A small iron-sulfur protein poses an awkward problem of recognition: it offers little surface, and that surface mixes acids, bases and exposed backbone, all of which lose water when a partner arrives. The target here is a 4Fe-4S ferredoxin-type domain-containing protein, and the binder is an antibody Fv. Every structure and binding outcome below is computed; none is measured.

The target sequence is: MMTIPVVEQKLCTGCGECVEVCEANAIRIVGEKARIDYNRCYNSNGSNCRACVDVCPRGAIRLVD

The starting binder is: VH: EVQLVESGGALVQPGRSLRLSCAASGFTFSSYPMHWVRQAPGKGLEWVSGISGSGRRTGYADSVKGRFTISRDNAKNSLYLQVNSLRAEDTALYYCVKEGPGSGGNGGGSGTLYYWGQGTLVTVSS VL: DIVMTQFPLSLPVTPGEPASISCRSSQSVVFGGEDLLLDWYLQKPGQSPQLLIYLVSKRASGVPDRFSGSGSGTDFTLKISRVEAEDVGVYYCMQHYDPATFGQGTRLEIK

A model of the two together, with the target as the first chain:
Amino acid sequence: MMTIPVVEQKLCTGCGECVEVCEANAIRIVGEKARIDYNRCYNSNGSNCRACVDVCPRGAIRLVD
Amino acid sequence: EVQLVESGGALVQPGRSLRLSCAASGFTFSSYPMHWVRQAPGKGLEWVSGISGSGRRTGYADSVKGRFTISRDNAKNSLYLQVNSLRAEDTALYYCVKEGPGSGGNGGGSGTLYYWGQGTLVTVSS
Amino acid sequence: DIVMTQFPLSLPVTPGEPASISCRSSQSVVFGGEDLLLDWYLQKPGQSPQLLIYLVSKRASGVPDRFSGSGSGTDFTLKISRVEAEDVGVYYCMQHYDPATFGQGTRLEIK
Repeated sequence: MMTIPVVEQKLCTGCGECVEVCEANAIRIVGEKARIDYNRCYNSNGSNCRACVDVCPRGAIRLVD
Repeated sequence: EVQLVESGGALVQPGRSLRLSCAASGFTFSSYPMHWVRQAPGKGLEWVSGISGSGRRTGYADSVKGRFTISRDNAKNSLYLQVNSLRAEDTALYYCVKEGPGSGGNGGGSGTLYYWGQGTLVTVSS
Repeated sequence: DIVMTQFPLSLPVTPGEPASISCRSSQSVVFGGEDLLLDWYLQKPGQSPQLLIYLVSKRASGVPDRFSGSGSGTDFTLKISRVEAEDVGVYYCMQHYDPATFGQGTRLEIK
């Protein structure tokens, strides 16, 4: 089962903590909100990374099947 | 207001080293990625290096990988570039650059090079 | 590296007339399937570069309405609807999808 991180835009404050921890460089702040590039995200290739989910102080990022 | 003041540029011989510094003020320094961009005399802009707000992640242009090291001291609101094994082609005005438009603790990560210093000149000549 | 190619490299313009500068990337700069990571900078004579346009079409704070940006795929355009004397300088496009790279610059001059 592949799970990918998804940003709940209304909860995101654009703090950039997820950008800091993403080793795949898959996250940018666009329009003061986090945007994830799934071509880069390790989970799109079967990994089980949760770094951005765990770091988000607002709980704005969740794993979705 | 955001201010970025570079220093440490000098005339040096090839193969030598310098440490460039940038004193930052007017924003929550630790919240924003910072960059070095250089411009050879009469030439265009070249991105050199970037560092995340915490300092945990860094990036380098291929032309400087292995020779240059970016760092920051968030307690001193200072950005650094250690430039080693200097070559003639490293001669340039080096700009300190703040990523993103914000000033507060709600940080950057946009990749956009919003505020630029005045630059510090490195000349590499025999 | 993504190569950014600008044209023209030199652009003489009569005051009050429009100007158009093109920028082409060697590969896609789309992030997350939606956002084109392409910005424009102006370096006025004797000054540091300043951000003009970000994300293809969004004007930075204080940038007049006469500046606009557009583009899709790998082709991007900066337009000035009516050139003023203060617009003289070198215009650079920059992508930041990968490590940032700049175009070679377009020198805008009043003729």

Numbering runs sequentially along each chain and follows no antibody scheme. Binder residues carry HC or LC, for heavy or light chain, and unprefixed residues belong to the target.

In the starting model, CDR-H2 surrounds the helical Glu20 with hydrogen bonds and a salt bridge, while HC Arg57 reaches Cys22 and Asn25. LC Phe31 lies across Ala26, Ile27, Arg28, Arg35 and Asp37, and light-chain acids pair with Arg35 and Arg40. Each step mutates the parent sequence, meaning the best design so far.

If the binder first takes HC asparagine 106 to serine and LC glycine 32 to isoleucine, it is predicted to bind far less strongly, and both are discarded. HC Asn106, in CDR-H3, has no steady contact, and LC Gly32, in CDR-L1, only grazes Ile36 and Asp37. The variant finds no reliable placement, so contacts cannot explain the loss, though a branched side chain may be hard to accommodate where glycine sits.

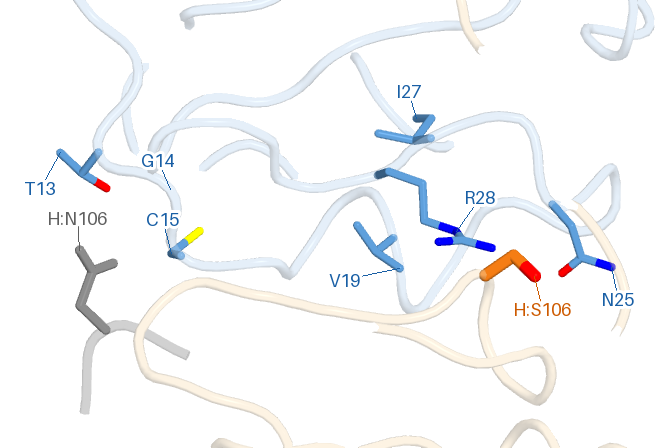
HC asparagine 106 to serine, overlaid on the parent pose near Val19, Asn25 and Ile27, with the old side chain gray, the new one orange and target residues blue. Each close-up shows one of several predicted models, with close polar atoms joined by dashes; some don't hold up in repeat predictions, and the text doesn't count them.

The next step evaluates HC glycine 53 to lysine, and the predicted effect on binding is favorable. Glycine offers Glu20 only a backbone hydrogen bond. Lysine keeps it, rests against Glu20, forms a salt bridge with Glu17 and donates a hydrogen bond to the Cys15 backbone. A long, cationic side chain appears well matched to this acidic helix, and it enters the parent sequence.

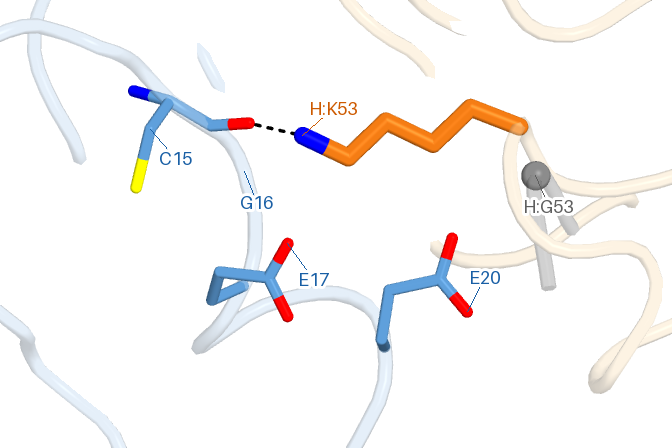
HC glycine 53 to lysine, beside Cys15, Glu17 and Glu20.

For predicted binding, HC glycine 104 to arginine, LC glycine 32 to alanine and LC leucine 37 to methionine make the binder superior to its parent. HC Arg104 gives up glycine's bond to Arg28 but keeps the backbone pairing with Ile29, adding packing there, a hydrogen bond to the Gly14 backbone and a salt bridge with Glu32. LC Ala32 settles against Asp37 with a backbone hydrogen bond, and LC Met37 closes on Arg28. All three are carried forward and share the credit.

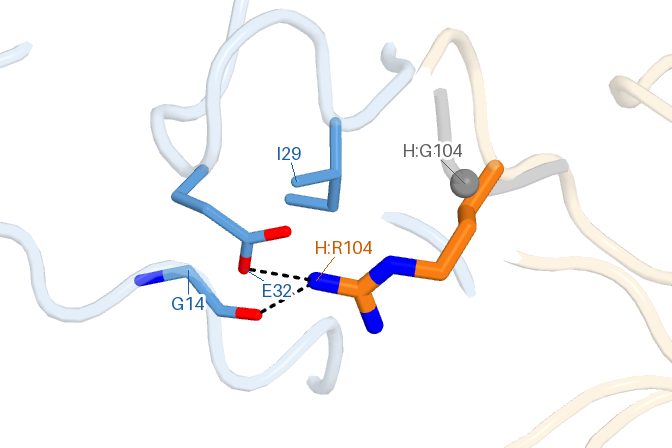
HC glycine 104 to arginine, with Gly14, Ile29 and Glu32.

With HC serine 103 to valine and HC serine 110 to glutamine, the binder is expected to bind more strongly, and both mutations are kept. The two CDR-H3 serines scarcely reach the target. Valine now lies against Arg28 and Val30, and glutamine against Arg28. The gain plausibly comes from covering this strand, since even arginine has a hydrocarbon stem to bury.

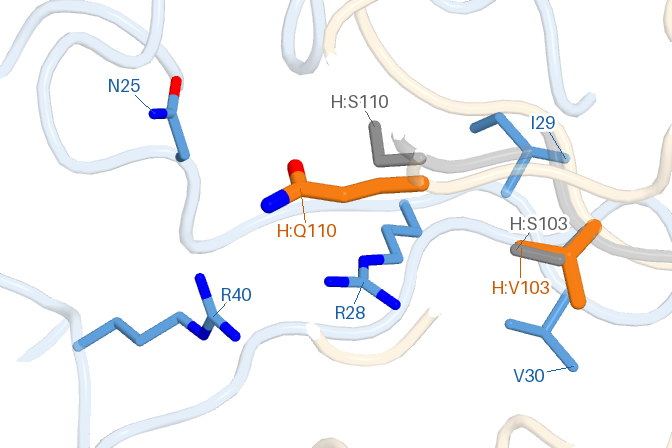
HC serine 103 to valine and HC serine 110 to glutamine, near Arg28, Val30 and Arg40.

For HC asparagine 106 to glycine, LC leucine 55 to phenylalanine and LC tyrosine 97 to glycine, the computed verdict is strongly unfavorable. In the current parent, HC Asn106 hydrogen-bonds to Asn25, while LC Tyr97, in CDR-L3, covers Arg40 and bonds through its backbone to Arg28 and Arg40. The glycines lose these contacts and may loosen both loops. LC Phe55 gains packing on Val30, but the set is dropped.

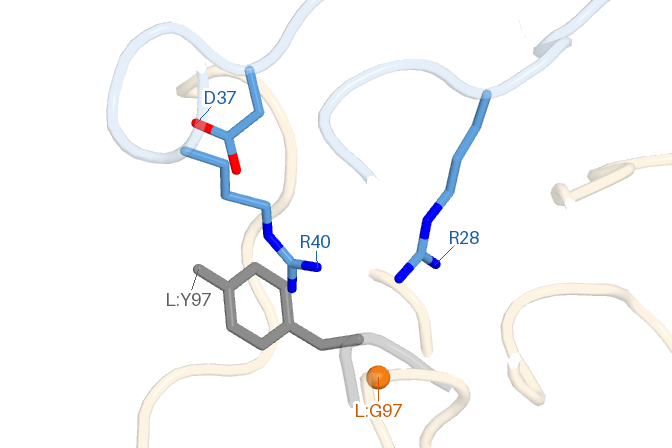
LC tyrosine 97 to glycine, with Arg28, Asp37 and Arg40.

HC glutamine 110 to glycine leaves modelled binding on par with the parent sequence, which stands. Packing on Arg28 fades, while LC Phe31 picks up contact with Arg40. Glutamine thus seems dispensable, suggesting that HC Val103 supplies most of the pair's earlier gain.

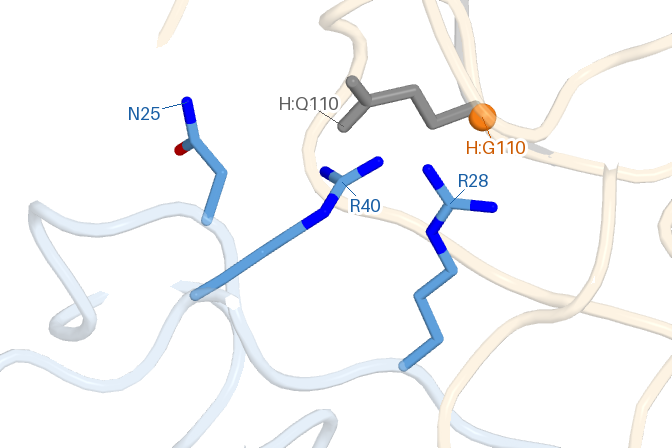
HC glutamine 110 to glycine, near Asn25, Arg28 and Arg40.

If LC glutamate 34 is mutated to histidine, the binder should hold about as strongly, by prediction, and glutamate stays. A hydrogen bond to Arg35 replaces the salt bridge and packing. The neighboring LC Asp35 still pairs with that arginine, which may make a second charge unnecessary.

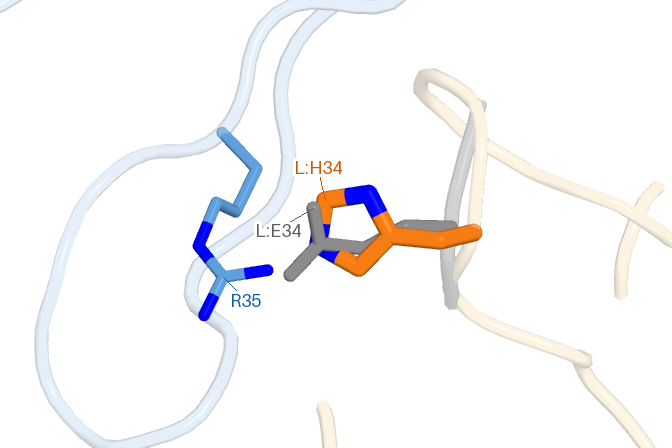
LC glutamate 34 to histidine, facing Arg35.

LC tyrosine 97 to leucine is evaluated next, with a neutral prediction that leaves the parent unchanged. Leucine preserves the backbone bond to Arg28 but loses both contacts with Arg40. The aromatic ring apparently contributes little that is essential.

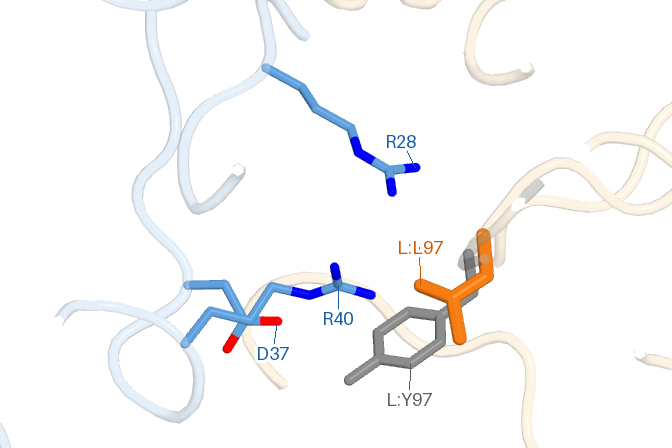
LC tyrosine 97 to leucine, with Arg28, Asp37 and Arg40.

Combining HC asparagine 106 to proline, LC phenylalanine 31 to tyrosine and LC aspartate 35 to tyrosine makes the binder far inferior in predicted binding, and none is retained. No trustworthy complex emerges, so the cause is uncertain. Proline removes the amide that meets Asn25, LC Tyr31 brings a hydroxyl into a broad packing patch, and LC Tyr35 cannot form a salt bridge with Arg35.

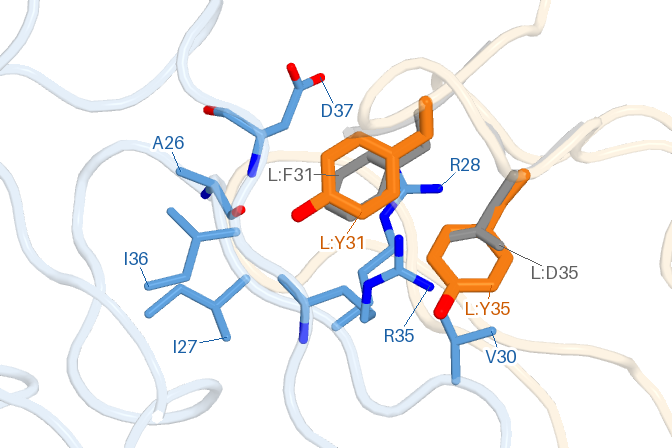
LC phenylalanine 31 to tyrosine and LC aspartate 35 to tyrosine, overlaid on the parent pose near Arg28, Val30, Arg35 and Asp37.

Given HC glycine 102 to leucine alone, the binder is predicted to bind much less strongly, so glycine remains. Its backbone bond to the backbone of Gly31 disappears, leucine finds no stable partner, and HC Val103 loses Arg28 and Val30. The loop probably needs glycine's small size or conformational freedom to approach so closely.

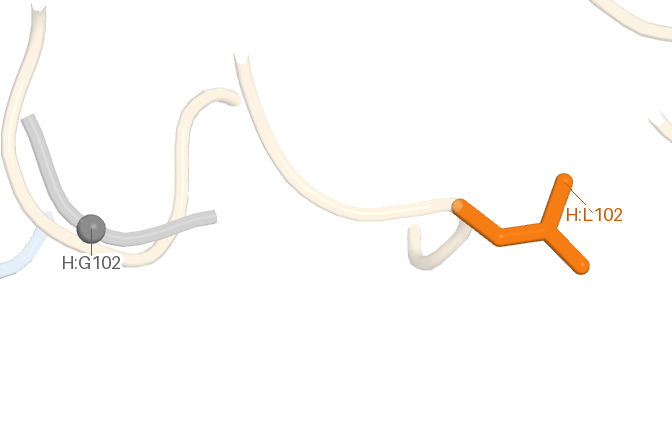
HC glycine 102 to leucine, with the parent overlaid on the new pose and no target residue close enough to draw.

The pairing of HC valine 103 to tryptophan with LC tyrosine 97 to glutamine receives a strongly unfavorable prediction and is set aside. Tryptophan abandons Arg28 and Val30 and merely brushes Glu32, as though too large for valine's place. Glutamine hydrogen-bonds to Arg40 but loses tyrosine's packing and backbone bonds, so either mutation may contribute.

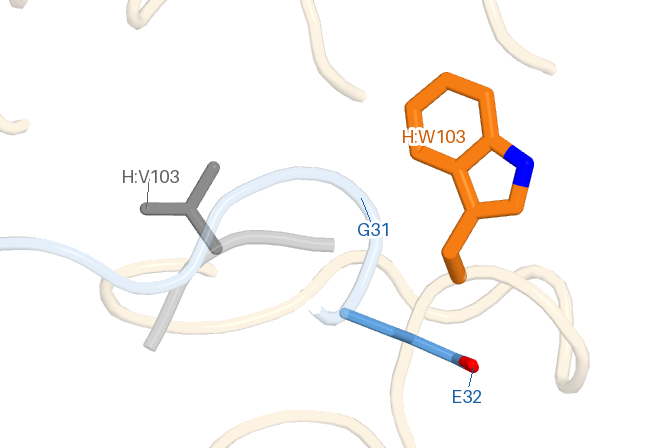
HC valine 103 to tryptophan, near Gly31 and Glu32, with the parent overlaid on the new pose.

In computed binding, HC arginine 57 to lysine, LC valine 30 to proline and LC leucine 55 to serine leave the binder inferior to the parent, which is retained. Lysine still bonds to the backbone of Glu20 and Cys22 but misses Asn25, perhaps because an ammonium group spans fewer acceptors than a guanidinium. The light-chain positions have little contact before or after, yet could act indirectly, and the bond between HC Gly102 and Gly31 is also lost.

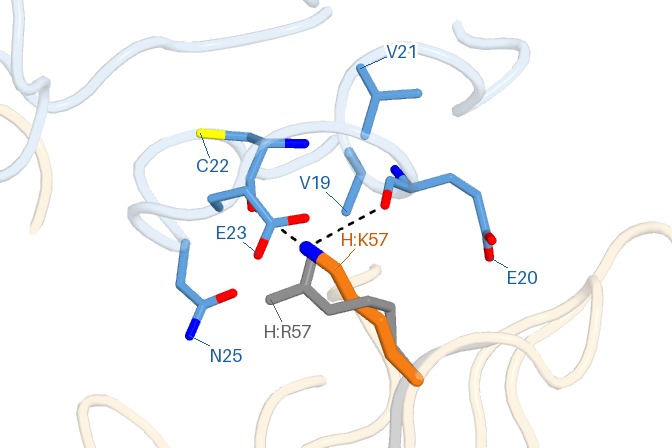
HC arginine 57 to lysine, with Glu20, Cys22 and Asn25.

If HC glycine 105 becomes isoleucine, much weaker binding is expected, and the mutation is rejected. Glycine only skims Val19, whereas isoleucine packs against Arg28. Meanwhile HC Lys53 loses its packing on Glu20, and LC Asp35 its packing on Val30. The added bulk seems to buy one contact by unsettling the wider fit.

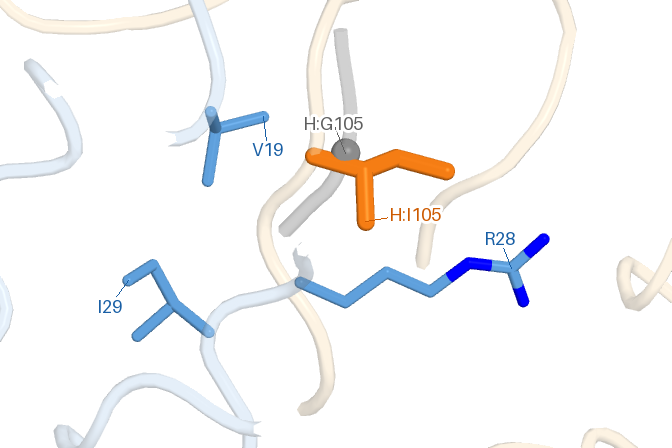
HC glycine 105 to isoleucine, among Val19, Arg28 and Ile29.

Evaluated together, HC arginine 104 to proline, LC alanine 32 to glycine and LC methionine 37 to leucine are predicted to be highly unfavorable, and the parent stands. The light-chain reversions leave only glancing contacts. Proline still touches Ile29 but has neither a backbone NH nor a charge, and the bonds to Ile29, Gly14 and Glu32 vanish. HC Lys53 also loses Cys15 and Glu20, suggesting that the disturbance spreads.

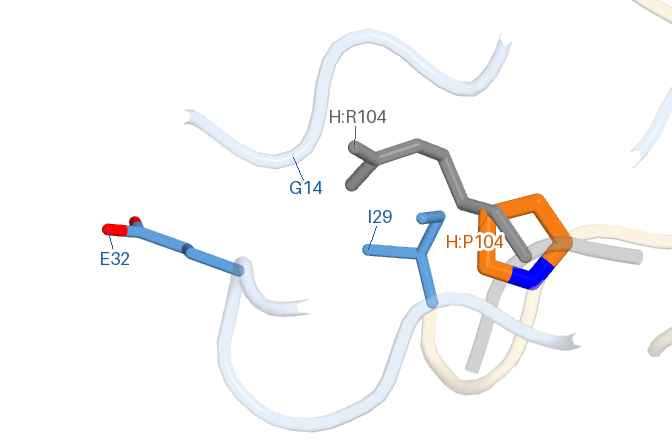
HC arginine 104 to proline, with Gly14, Ile29 and Glu32.

HC asparagine 106 to aspartate with LC tyrosine 97 to phenylalanine gives a binder modelled as inferior, and neither is adopted. Phenylalanine reproduces tyrosine's contacts, whereas aspartate loses the hydrogen bond to Asn25. Suspicion therefore falls on exchanging a neutral amide for a carboxylate, although the mutation is not tested alone.

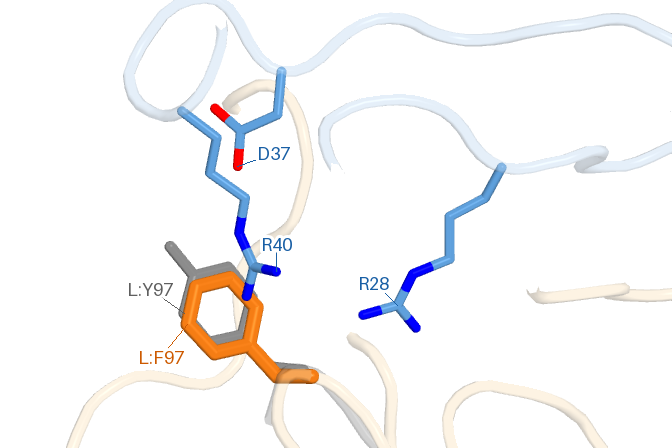
LC tyrosine 97 to phenylalanine, with Arg28, Asp37 and Arg40.

Carrying LC leucine 55 to isoleucine and LC aspartate 98 to serine, the binder is predicted to bind about as strongly, so the parent continues. Isoleucine, like leucine, hardly meets Val30. Serine forfeits the salt bridge to Arg40, while LC Met37 gains packing on Arg28. That ion pair may be worth little once the cost of shedding water is paid.

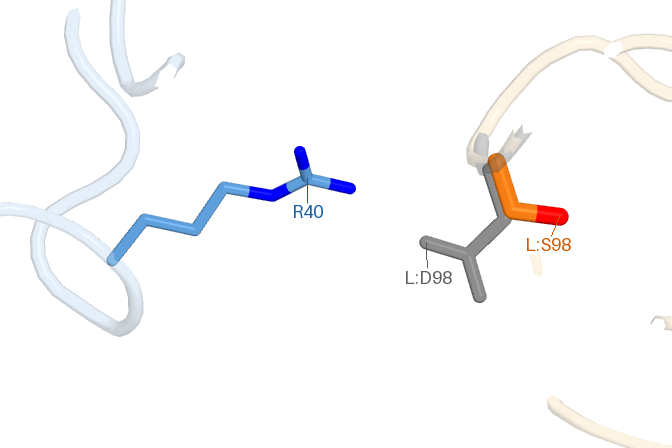
LC aspartate 98 to serine, beside Arg40.

For HC lysine 53 to asparagine, HC arginine 57 to methionine and HC glycine 105 to isoleucine, the computed effect is sharply unfavorable, and all are discarded. The neutral CDR-H2 replacements surrender their bonds to Cys15, Glu17, Glu20, Cys22 and Asn25. Isoleucine again meets Arg28, and since it causes a large predicted loss by itself, the cost of removing the charges cannot be separated out.

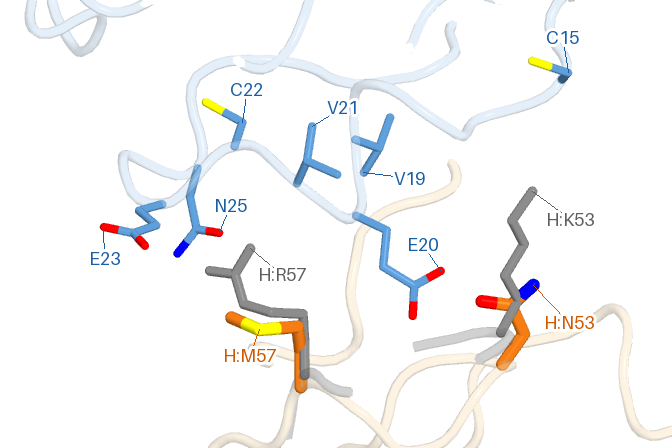
HC arginine 57 to methionine and HC lysine 53 to asparagine, around Cys15, Glu20, Cys22 and Asn25.

HC glycine 102 to alanine, HC glycine 105 to arginine and LC tyrosine 97 to alanine make predicted binding far inferior to that of the parent, and none is kept. LC Ala97 retains the backbone bonds to Arg28 and Arg40, though not the packing. Neither new heavy-chain residue holds a contact, the Gly31 bond goes, and HC Val103 again leaves its patch, pointing to a distorted CDR-H3.

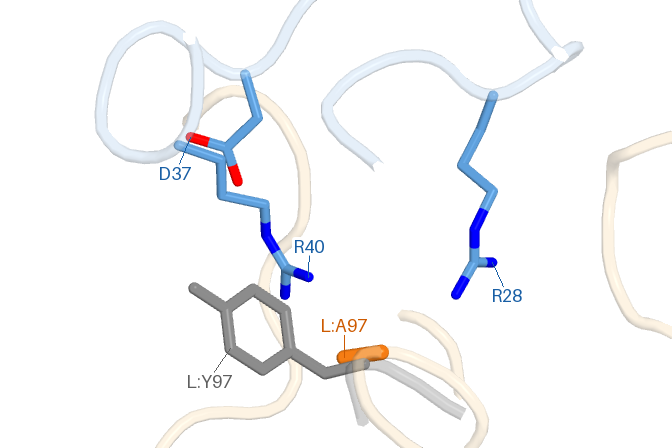
LC tyrosine 97 to alanine, with Arg28, Asp37 and Arg40.

The best design overall comes from the fourth step, and carries HC Lys53, HC Val103, HC Arg104, HC Gln110, LC Ala32 and LC Met37. It is predicted to bind far better than the starting binder, with a confidently modelled interface.

Its sequence is: VH: EVQLVESGGALVQPGRSLRLSCAASGFTFSSYPMHWVRQAPGKGLEWVSGISKSGRRTGYADSVKGRFTISRDNAKNSLYLQVNSLRAEDTALYYCVKEGPGVRGNGGGQGTLYYWGQGTLVTVSS VL: DIVMTQFPLSLPVTPGEPASISCRSSQSVVFAGEDLMLDWYLQKPGQSPQLLIYLVSKRASGVPDRFSGSGSGTDFTLKISRVEAEDVGVYYCMQHYDPATFGQGTRLEIK

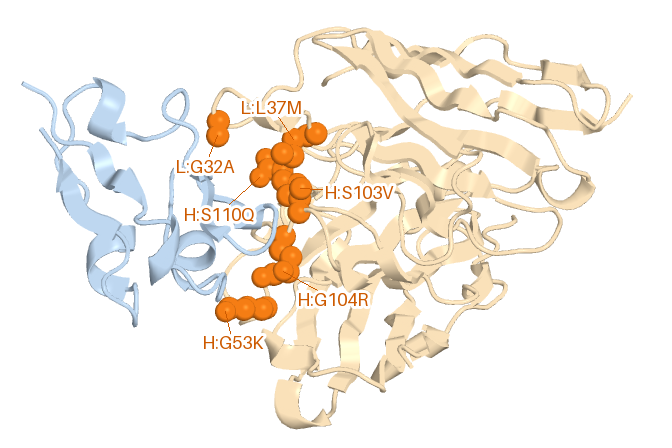
The final complex, with the target pale blue, the binder pale orange and the side chains that differ from the start as orange spheres.

The predictions favor long, cationic side chains facing the target's acids and backbone carbonyls: lysine at HC 53 for Cys15, Glu17 and Glu20 and, on evidence from combined mutations, arginine at HC 57 for Cys22 and Asn25 and at HC 104 for Gly14 and Glu32. They favor a CDR-H3 that lies close along the target, with glycines at HC 102 and HC 105, a compact hydrophobe at HC 103 over Arg28 and Val30, a backbone NH at HC 104 for Ile29, and probably asparagine at HC 106.

On the light chain, LC Phe31, LC Ala32 and LC Asp35 cover the region around Arg35 and Asp37, though their individual worth is unresolved. LC Glu34, LC Tyr97, LC Asp98 and HC Gln110 each tolerate at least one replacement. What the models chiefly advise against is adding bulk or proline to the center of CDR-H3, where a local change can cost contacts across the interface.